A nanobody against a DsrH-like protein from Acinetobacter

The starting design was a 119-residue nanobody that sat across a helix and a neighbouring strand of its target, a DsrH-like protein from Acinetobacter. All complexes were modelled and all binding outcomes predicted from them, with nothing measured.

Target sequence: MNRTLYLVQCCSSSTQNILAKLKQIYSDHDHVVFLGESVATLNQADLAPFSQRYCLETEQVLLNPDLVSTLTLLNYAQFADLVLQFERCISLK

Starting nanobody: QWQLVESGGGLVQAGGSLRLSCTASGFTISSFYMGWYRQTAGNEREWVAFISIFGITAYADSVKGRFTISRDNAKNTVYLQMNSLKPEDTAVYYCAARGSSEEDSGLYWGQGTPVTVSS

This is the structural model for those sequences.
């Protein structure tokens, strides 16, 4: 079964709506990368449904410090590999 | 049918410049993540450059400061400007496109364009 990489980049006011949609379609083998403003609004409850979750190293400053150990930080090379070689990708904006 | 076609490769002296183009047909690149890879004989493809649908660009350490990726959505084309070329840059360069919509999440590769940098 093919795995999906979800790419969440939305404004802070839309993040909760996007997370609600993602919860409906996310399966345990899927991966999610949080990008941009969506990173700044996350809390532990927001992340709990998503077992394979990522944030960019360059955007770590936006992330609640308590969450840093709970997700995987990507450099740009790792991010490019996920996006360009993952089996299926969906952007949620 | 989708297609990516690379062009602009060739022979160039060390220190010179080339601009590679990758033009898509069958899909619009504006909603695609685009990348460049390169490959020498007997080795795996090496990632070179990446441009996201959000404007994030990224480069391998070996080309940072020398190569620039850009896109022109109106021409459905992504470019790789390669400056200060070194013999180590000799490779076949491949364009890659990753769809990220529910309608198209596919990964597409071009056929490659050879680049030779002579010392």
């Amino acid at each position: 079964m093919n795995r999906t990489l979800y790419l969440v980049q939305c404004c802070s006011s839309s993040t909760q709506n996007i997370l609600a949609k993602l919860k409906q379609i996310y399966s345990d083998h899927d991966h999610v990368v949080f990008l941009g403003e969506s990173v700044a609004t996350l809390n532990q409850a927001d992340l709990a449904p998503f077992s394979q979750r990522y944030c960019l190293e360059t955007e770590q400053v936006l992330l609640n410090p308590d969450l840093v150990s709970t997700l995987t930080l990507l450099n740009y090379a790792q991010f490019a590999d996920l996006v360009l070689q993952f089996e299926r990708c969906i952007s949620l904006k | 049918q989708w297609q990516l076609v690379e062009s602009g490769g060739g022979l160039v002296q060390a220190g010179g410049s080339l601009r590679l183009s990758c033009t898509a047909s069958g899909f619009t690149i504006s909603s695609f993540y685009m990348g460049w890879y390169r490959q020498t004989a007997g080795n795996e493809r090496e990632w070179v450059a990446f441009i996201s649908i959000f404007g994030i660009t990224a480069y391998a350490d070996s080309v940072k400061g020398r190569f620039t990726i850009s896109r022109d959505n109106a021409k459905n084309t992504v470019y790789l400007q390669m400056n200060s070329l070194k013999p180590e840059d000799t490779a076949v360069y491949y364009c890659a496109a990753r769809g990220s919509s529910e309608e198209d999440s596919g990964l597409y590769w071009g056929q490659g364009t050879p680049v030779t940098v002579s010392s």

Numbering runs sequentially along each chain and follows no antibody scheme. The nanobody's framework residues Tyr37 and Trp47, with Phe50, Ile56 and Ala58 of CDR2, covered the largely hydrophobic target helix from Tyr76 to Leu84. CDR3 followed the target strand from Arg88 to Ser91, where nanobody Ser100 made a backbone hydrogen bond. Every mutation was in the nanobody, and each mutant was built on and compared with the baseline, the best design up to that point.

1. The first mutant had phenylalanine in place of Ala58, which touched target Tyr76, and tyrosine in place of Ser105, which lay against target Arg88 and Cys89. The pair was predicted to be neutral and was not kept. The complex could not be modelled reliably, so what the added rings touched was unknown.

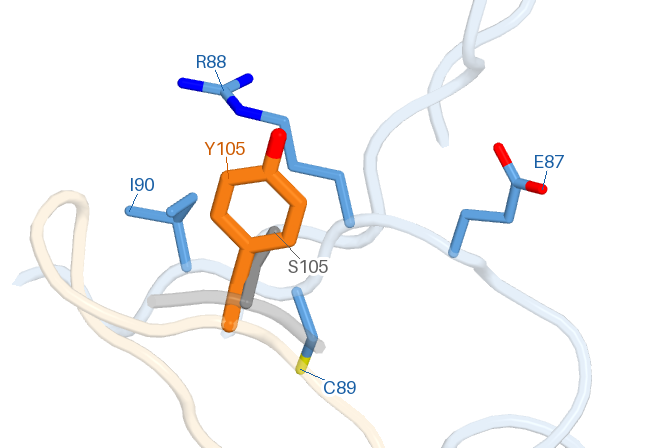
Tyrosine in place of Ser105 near target Arg88, Cys89 and Ile90, with the old side chain gray, the new one orange and target residues blue. The close-ups each come from a single predicted structure, whose polar contacts are dashed; the description keeps to bonds found in a majority of the models.

2. Isoleucine went in place of Phe54, which contacted target Gln9, Leu35 and Lys93, and glycine in place of Ser105, beside target Arg88 and Cys89. Predicted affinity was about unchanged, and the baseline stood. Gly105 made a backbone hydrogen bond with target Cys89, but Ile54 found no lasting partner and nanobody Tyr37 lost its bond to target Gln85. Gain and losses may have cancelled.

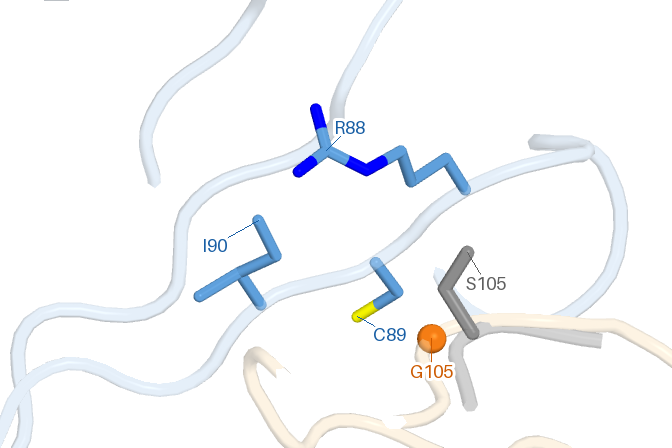
Glycine in place of Ser105, beside target Arg88, Cys89 and Ile90.

3. This mutant combined lysine in place of Tyr33, glycine in place of Phe54 and isoleucine in place of Leu107. On the target, Tyr33 had touched Leu7 and Val83, Phe54 the patch around Leu35, and Leu107 the helix at Leu84. The set was predicted to be deleterious. No dependable pose emerged, though removing two rings plausibly left hydrophobic surface uncovered.

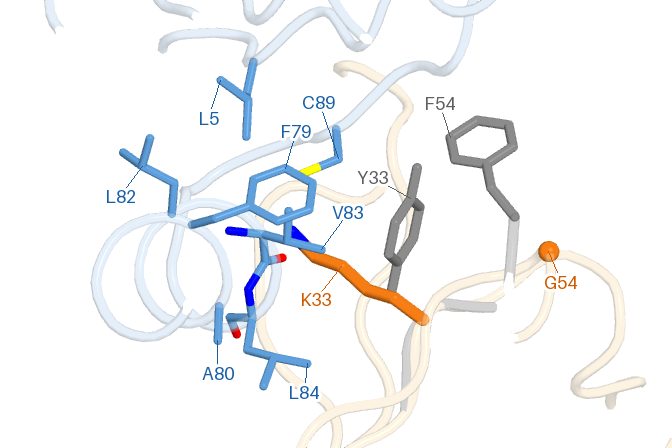
Lysine in place of Tyr33 and glycine in place of Phe54, overlaid on the baseline pose near target Phe79, Val83 and Leu84.

4. Histidine was tried in place of Phe54, the ring against target Leu35, with lysine in place of Arg98, which hydrogen-bonded to the backbone of target Val83 and Phe86. Predicted affinity was lower. The new contacts were uncertain, but lysine lacks arginine's flat spread of hydrogen-bond donors and may have bridged those backbone groups poorly.

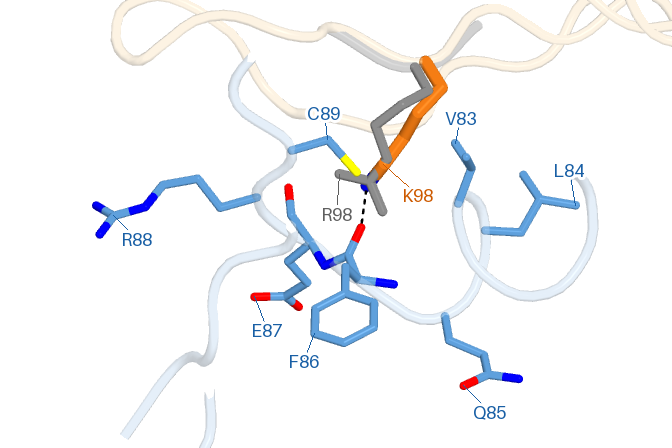
Lysine in place of Arg98, with the target stretch from Val83 to Cys89.

5. Next came valine in place of Ser101, which grazed target Cys89 and Ile90, and alanine in place of Ser105, next to target Arg88 and Cys89. Together they were predicted to be harmful. Both removed a hydroxyl from CDR3, but without a trustworthy model the cause remained open.

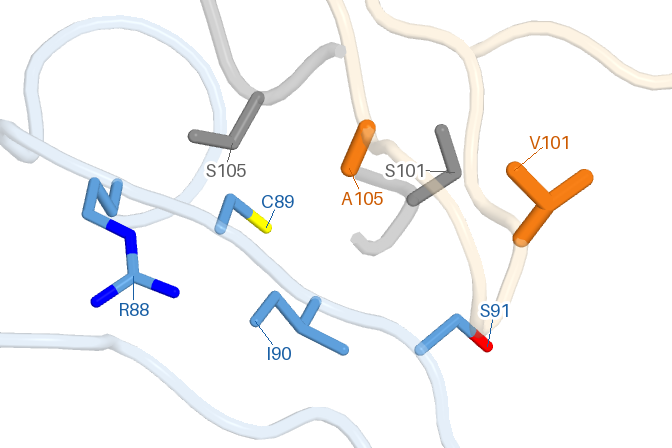
Alanine in place of Ser105 and valine in place of Ser101, along target Arg88 to Ser91.

6. Isoleucine in place of Tyr33, which met target Leu7 and Val83, was paired with tyrosine in place of Ile56, which rested on target Tyr76. This mutant had lower predicted affinity and no well-defined pose. Either change of shape could have disturbed the fit around the helix.

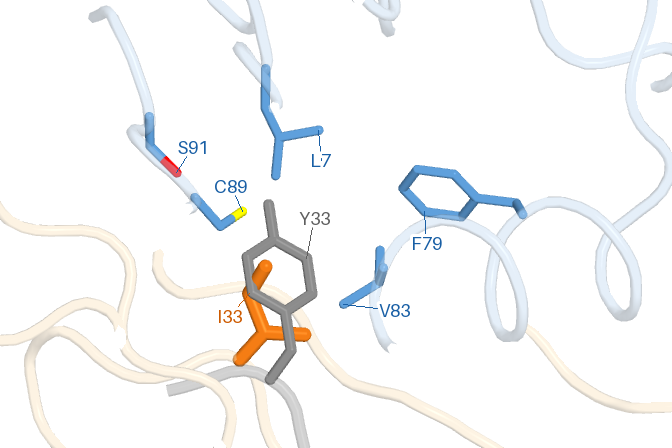
Isoleucine in place of Tyr33, near target Leu7, Phe79 and Val83.

7. Asparagine went in place of Tyr33 and threonine in place of Arg98. Both old residues touched target Val83, and the arginine also held the backbone of target Phe86. The mutations were predicted to be deleterious, leaving the starting design as the baseline. Although the geometry was unresolved, threonine was probably too short to reproduce arginine's bonds.

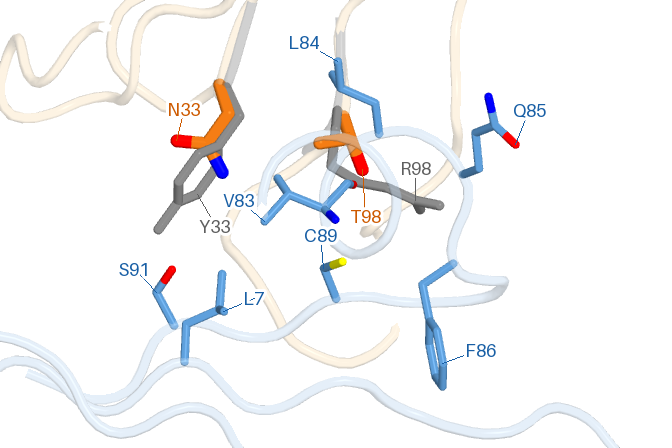
Threonine in place of Arg98 and asparagine in place of Tyr33, overlaid on the baseline pose near target Leu7, Val83 and Phe86.

8. This mutant carried aspartate in place of Ser100, which hydrogen-bonded to target Ser91 and touched Cys89 and Ile90, and tryptophan in place of Glu102, which also leaned on Ile90. The pair was predicted to be beneficial and became the baseline. Asp100 preserved the bonds to Ser91, Trp102 spread over target Ile25, Ile90 and Leu92, and nanobody Ser105 gained a backbone bond with target Cys89. Added burial or better strand pairing could have contributed, but neither mutation was tested alone.

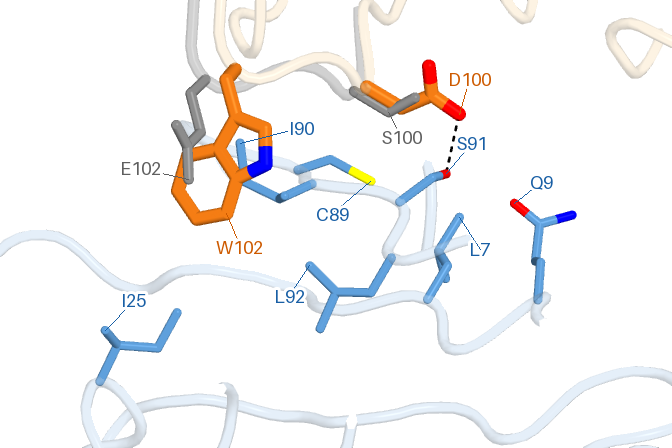
Aspartate in place of Ser100 and tryptophan in place of Glu102, with target Ile25, Ile90, Ser91 and Leu92.

9. Glutamate returned in place of Trp102, which covered target Ile25, Ile90 and Leu92, alongside methionine in place of Leu107, which touched target Leu84. Predicted affinity was far lower, and the baseline was retained. The mutant could not be placed with confidence, so no contacts were available to explain the drop.

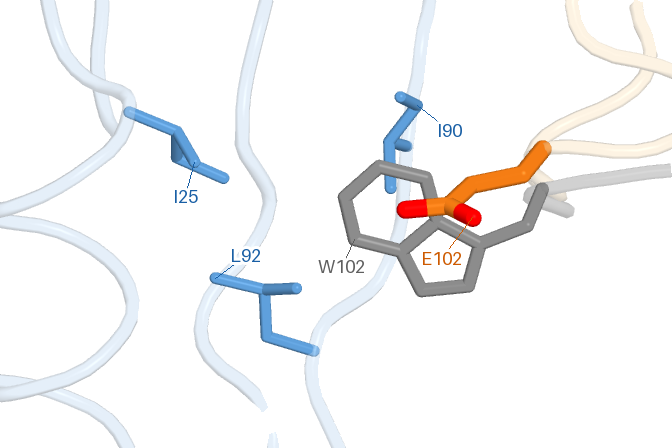
Glutamate in place of Trp102, near target Ile25, Ile90 and Leu92.

10. Histidine went in place of Tyr33, against target Leu7 and Val83, and tryptophan in place of Phe54, which by now only brushed target Gln9. Predicted affinity was higher, and both were carried forward. His33 kept only Val83, while Trp54 reached target Gln9, Leu35 and Phe79. The larger ring plausibly filled this patch better, although its effect could not be separated from the histidine's.

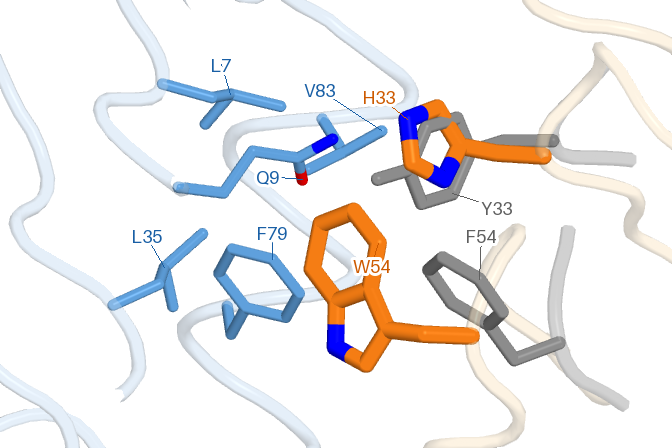
Tryptophan in place of Phe54 and histidine in place of Tyr33, with target Leu7, Gln9, Leu35, Phe79 and Val83.

11. Threonine in place of Ser101, at the fringe of target Cys89 and Ile90, accompanied tyrosine in place of Trp102, which spanned target Ile25, Ile90 and Leu92. The combination was predicted to be harmful and was dropped. Thr101 stayed peripheral and Tyr102 retained only Ile90, suggesting that the smaller ring gave up coverage without adding anything in return.

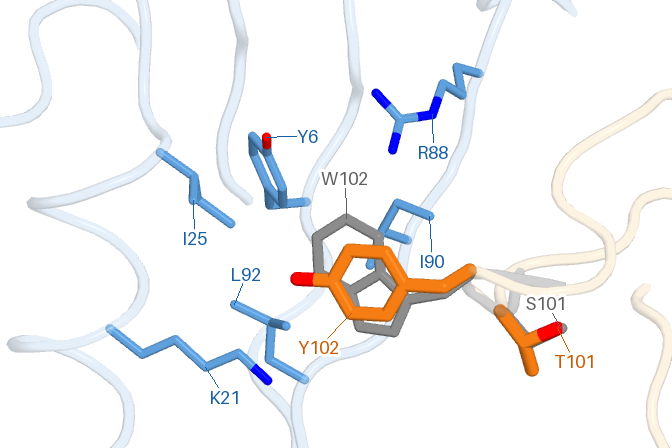
Tyrosine in place of Trp102 and threonine in place of Ser101, near target Ile25, Ile90 and Leu92.

12. Tryptophan was put in place of Phe50, which nestled among target Phe79, Ala80, Val83 and Leu84, and leucine in place of Gly99, which skimmed target Cys89. These were predicted to be strongly deleterious. No reliable structure resulted. Extra bulk may have crowded the helix, or CDR3 may have needed glycine's backbone freedom.

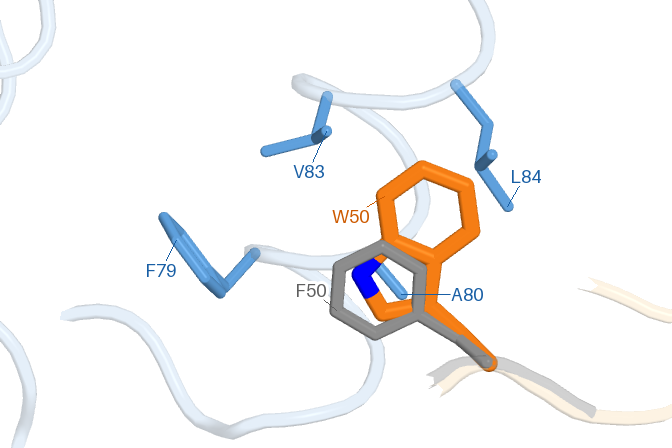
Tryptophan in place of Phe50, overlaid on the baseline pose against target Phe79, Ala80, Val83 and Leu84.

13. Alanine went in place of Ser52, which had no persistent target contact, and glutamate in place of Trp102, still over target Ile25, Ile90 and Leu92. The pair was predicted to be helpful and joined the baseline. Ala52 remained without a partner, while Glu102 touched Ile90 and formed a salt bridge with target Lys21, perhaps offsetting the lost ring. The same reversion had appeared in mutant 9, so its companion mutation or the background apparently mattered.

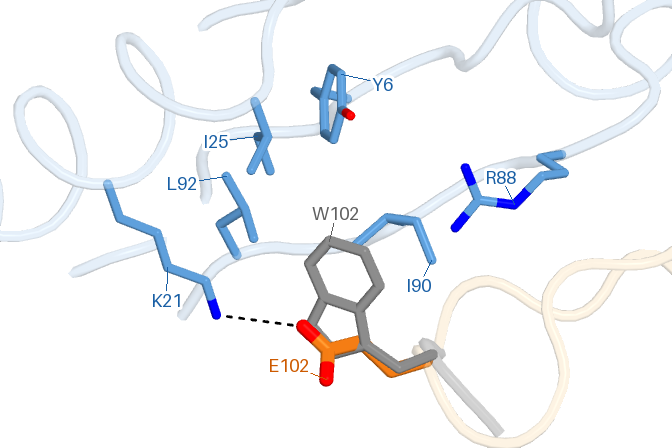
Glutamate in place of Trp102, with target Lys21, Ile25, Ile90 and Leu92.

14. Two starting residues were restored: phenylalanine in place of Trp54, which contacted target Gln9, Leu35 and Phe79, and serine in place of Asp100, which lay against target Cys89 and Ser91. Predicted affinity was much lower, and the baseline held. Phe54 reached the same partners, whereas Ser100 kept only its backbone bond to Ser91. Nanobody Ile56 and Leu107 also lost contact with target Phe79 and Leu84, respectively, suggesting a general loosening that could not be assigned to either mutation.

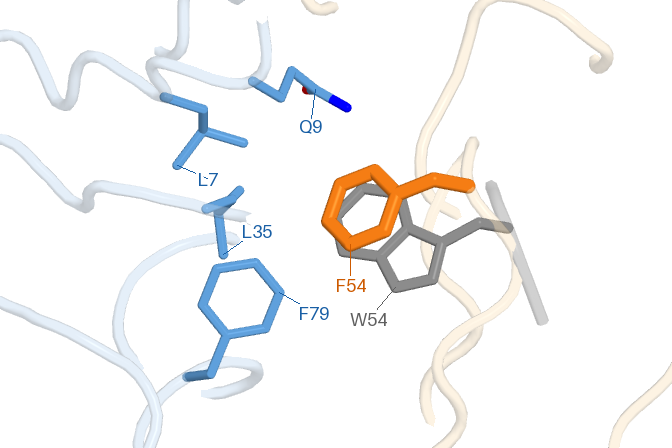
Phenylalanine in place of Trp54, near target Gln9, Leu35 and Phe79.

15. Serine in place of Thr28, which made no stable contact with the target, came with aspartate in place of Ser105, which touched target Arg88. This mutant was predicted to be neutral and was not adopted. Asp105 formed a salt bridge with Arg88 and met target Ile90, and nanobody Tyr37 bonded to target Gln85, but nanobody Leu107 left target Leu84. That loss, or the cost of stripping water from the charges, may have balanced the gains.

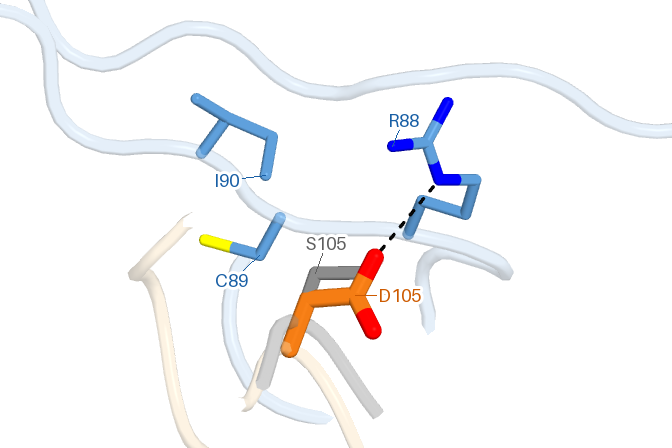
Aspartate in place of Ser105, beside target Arg88, Cys89 and Ile90.

16. Aspartate in place of Ser105, next to target Arg88, was tried again, now with isoleucine in place of Thr57, which grazed target Tyr76, and methionine in place of Leu107, against target Leu84. The three were predicted to be beneficial and were kept. Asp105 made both the Arg88 salt bridge and a backbone bond with target Cys89, while Ile57 and Met107 made only glancing contact. In the framework, Tyr37 bonded to the backbone of target Leu84, and Trp47 touched that leucine and bonded to target Asp81. Given mutant 15, Ile57 or Met107 may have helped indirectly by letting the framework settle onto the helix.

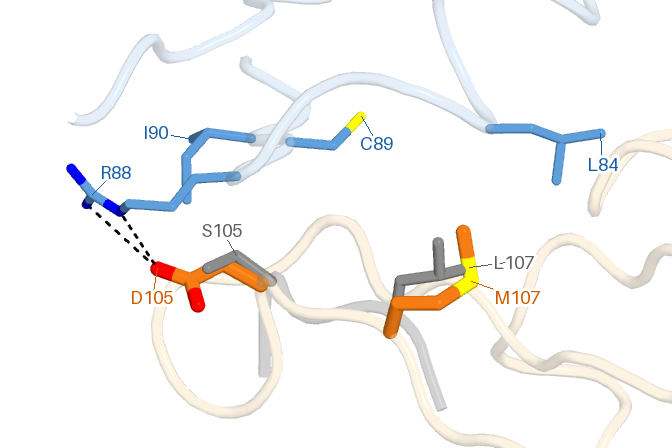
Aspartate in place of Ser105 and methionine in place of Leu107, with target Leu84, Arg88, Cys89 and Ile90.

Mutant 16 was the best design overall, with a confidently modelled interface and far higher predicted affinity than the start. It differed from the start by His33, Ala52, Trp54, Ile57, Asp100, Asp105 and Met107.

Final nanobody: QWQLVESGGGLVQAGGSLRLSCTASGFTISSFHMGWYRQTAGNEREWVAFIAIWGIIAYADSVKGRFTISRDNAKNTVYLQMNSLKPEDTAVYYCAARGDSEEDDGMYWGQGTPVTVSS

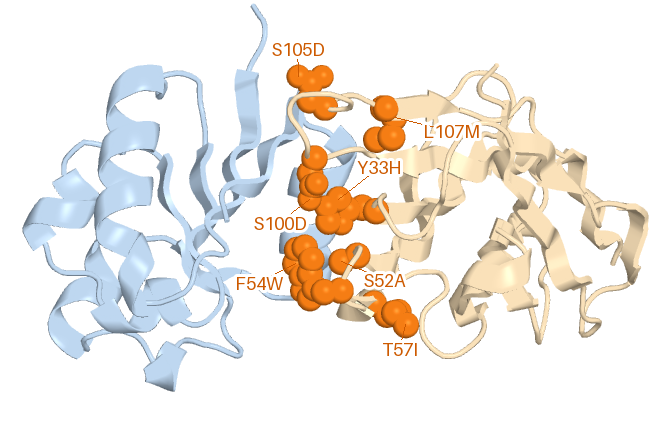
The final complex, with the target pale blue, the nanobody pale orange and side chains that differ from the start as orange spheres.

The predictions favored a binder that covered the target helix with aromatic side chains: Phe50 at the centre, flanked by Tyr37 and Trp47, which could also hydrogen-bond. The smaller nonpolar Ile56 and Ala58 met target Tyr76. Beside them, the preferred combination was histidine at 33, against target Val83, and a broad tryptophan ring at 54, over target Leu35 and Phe79.

In CDR3, the predictions favored Arg98 holding the target backbone at the helix's end, and aspartates at 100 and 105 pairing through their backbones with target Ser91 and Cys89. Asp105 also complemented target Arg88, although that salt bridge did not guarantee a gain. Depending on context, position 102 accommodated tryptophan over the target's hydrophobic patch or glutamate near target Lys21, but it was not among the final design's main contacts.

The predictions disfavored mutants that removed the ring at 33, replaced Arg98, put a branched residue at 101, enlarged 50 and 99 together, or reverted 54 and 100 together. Because every mutant carried several mutations, these preferences apply most securely to the combinations tried.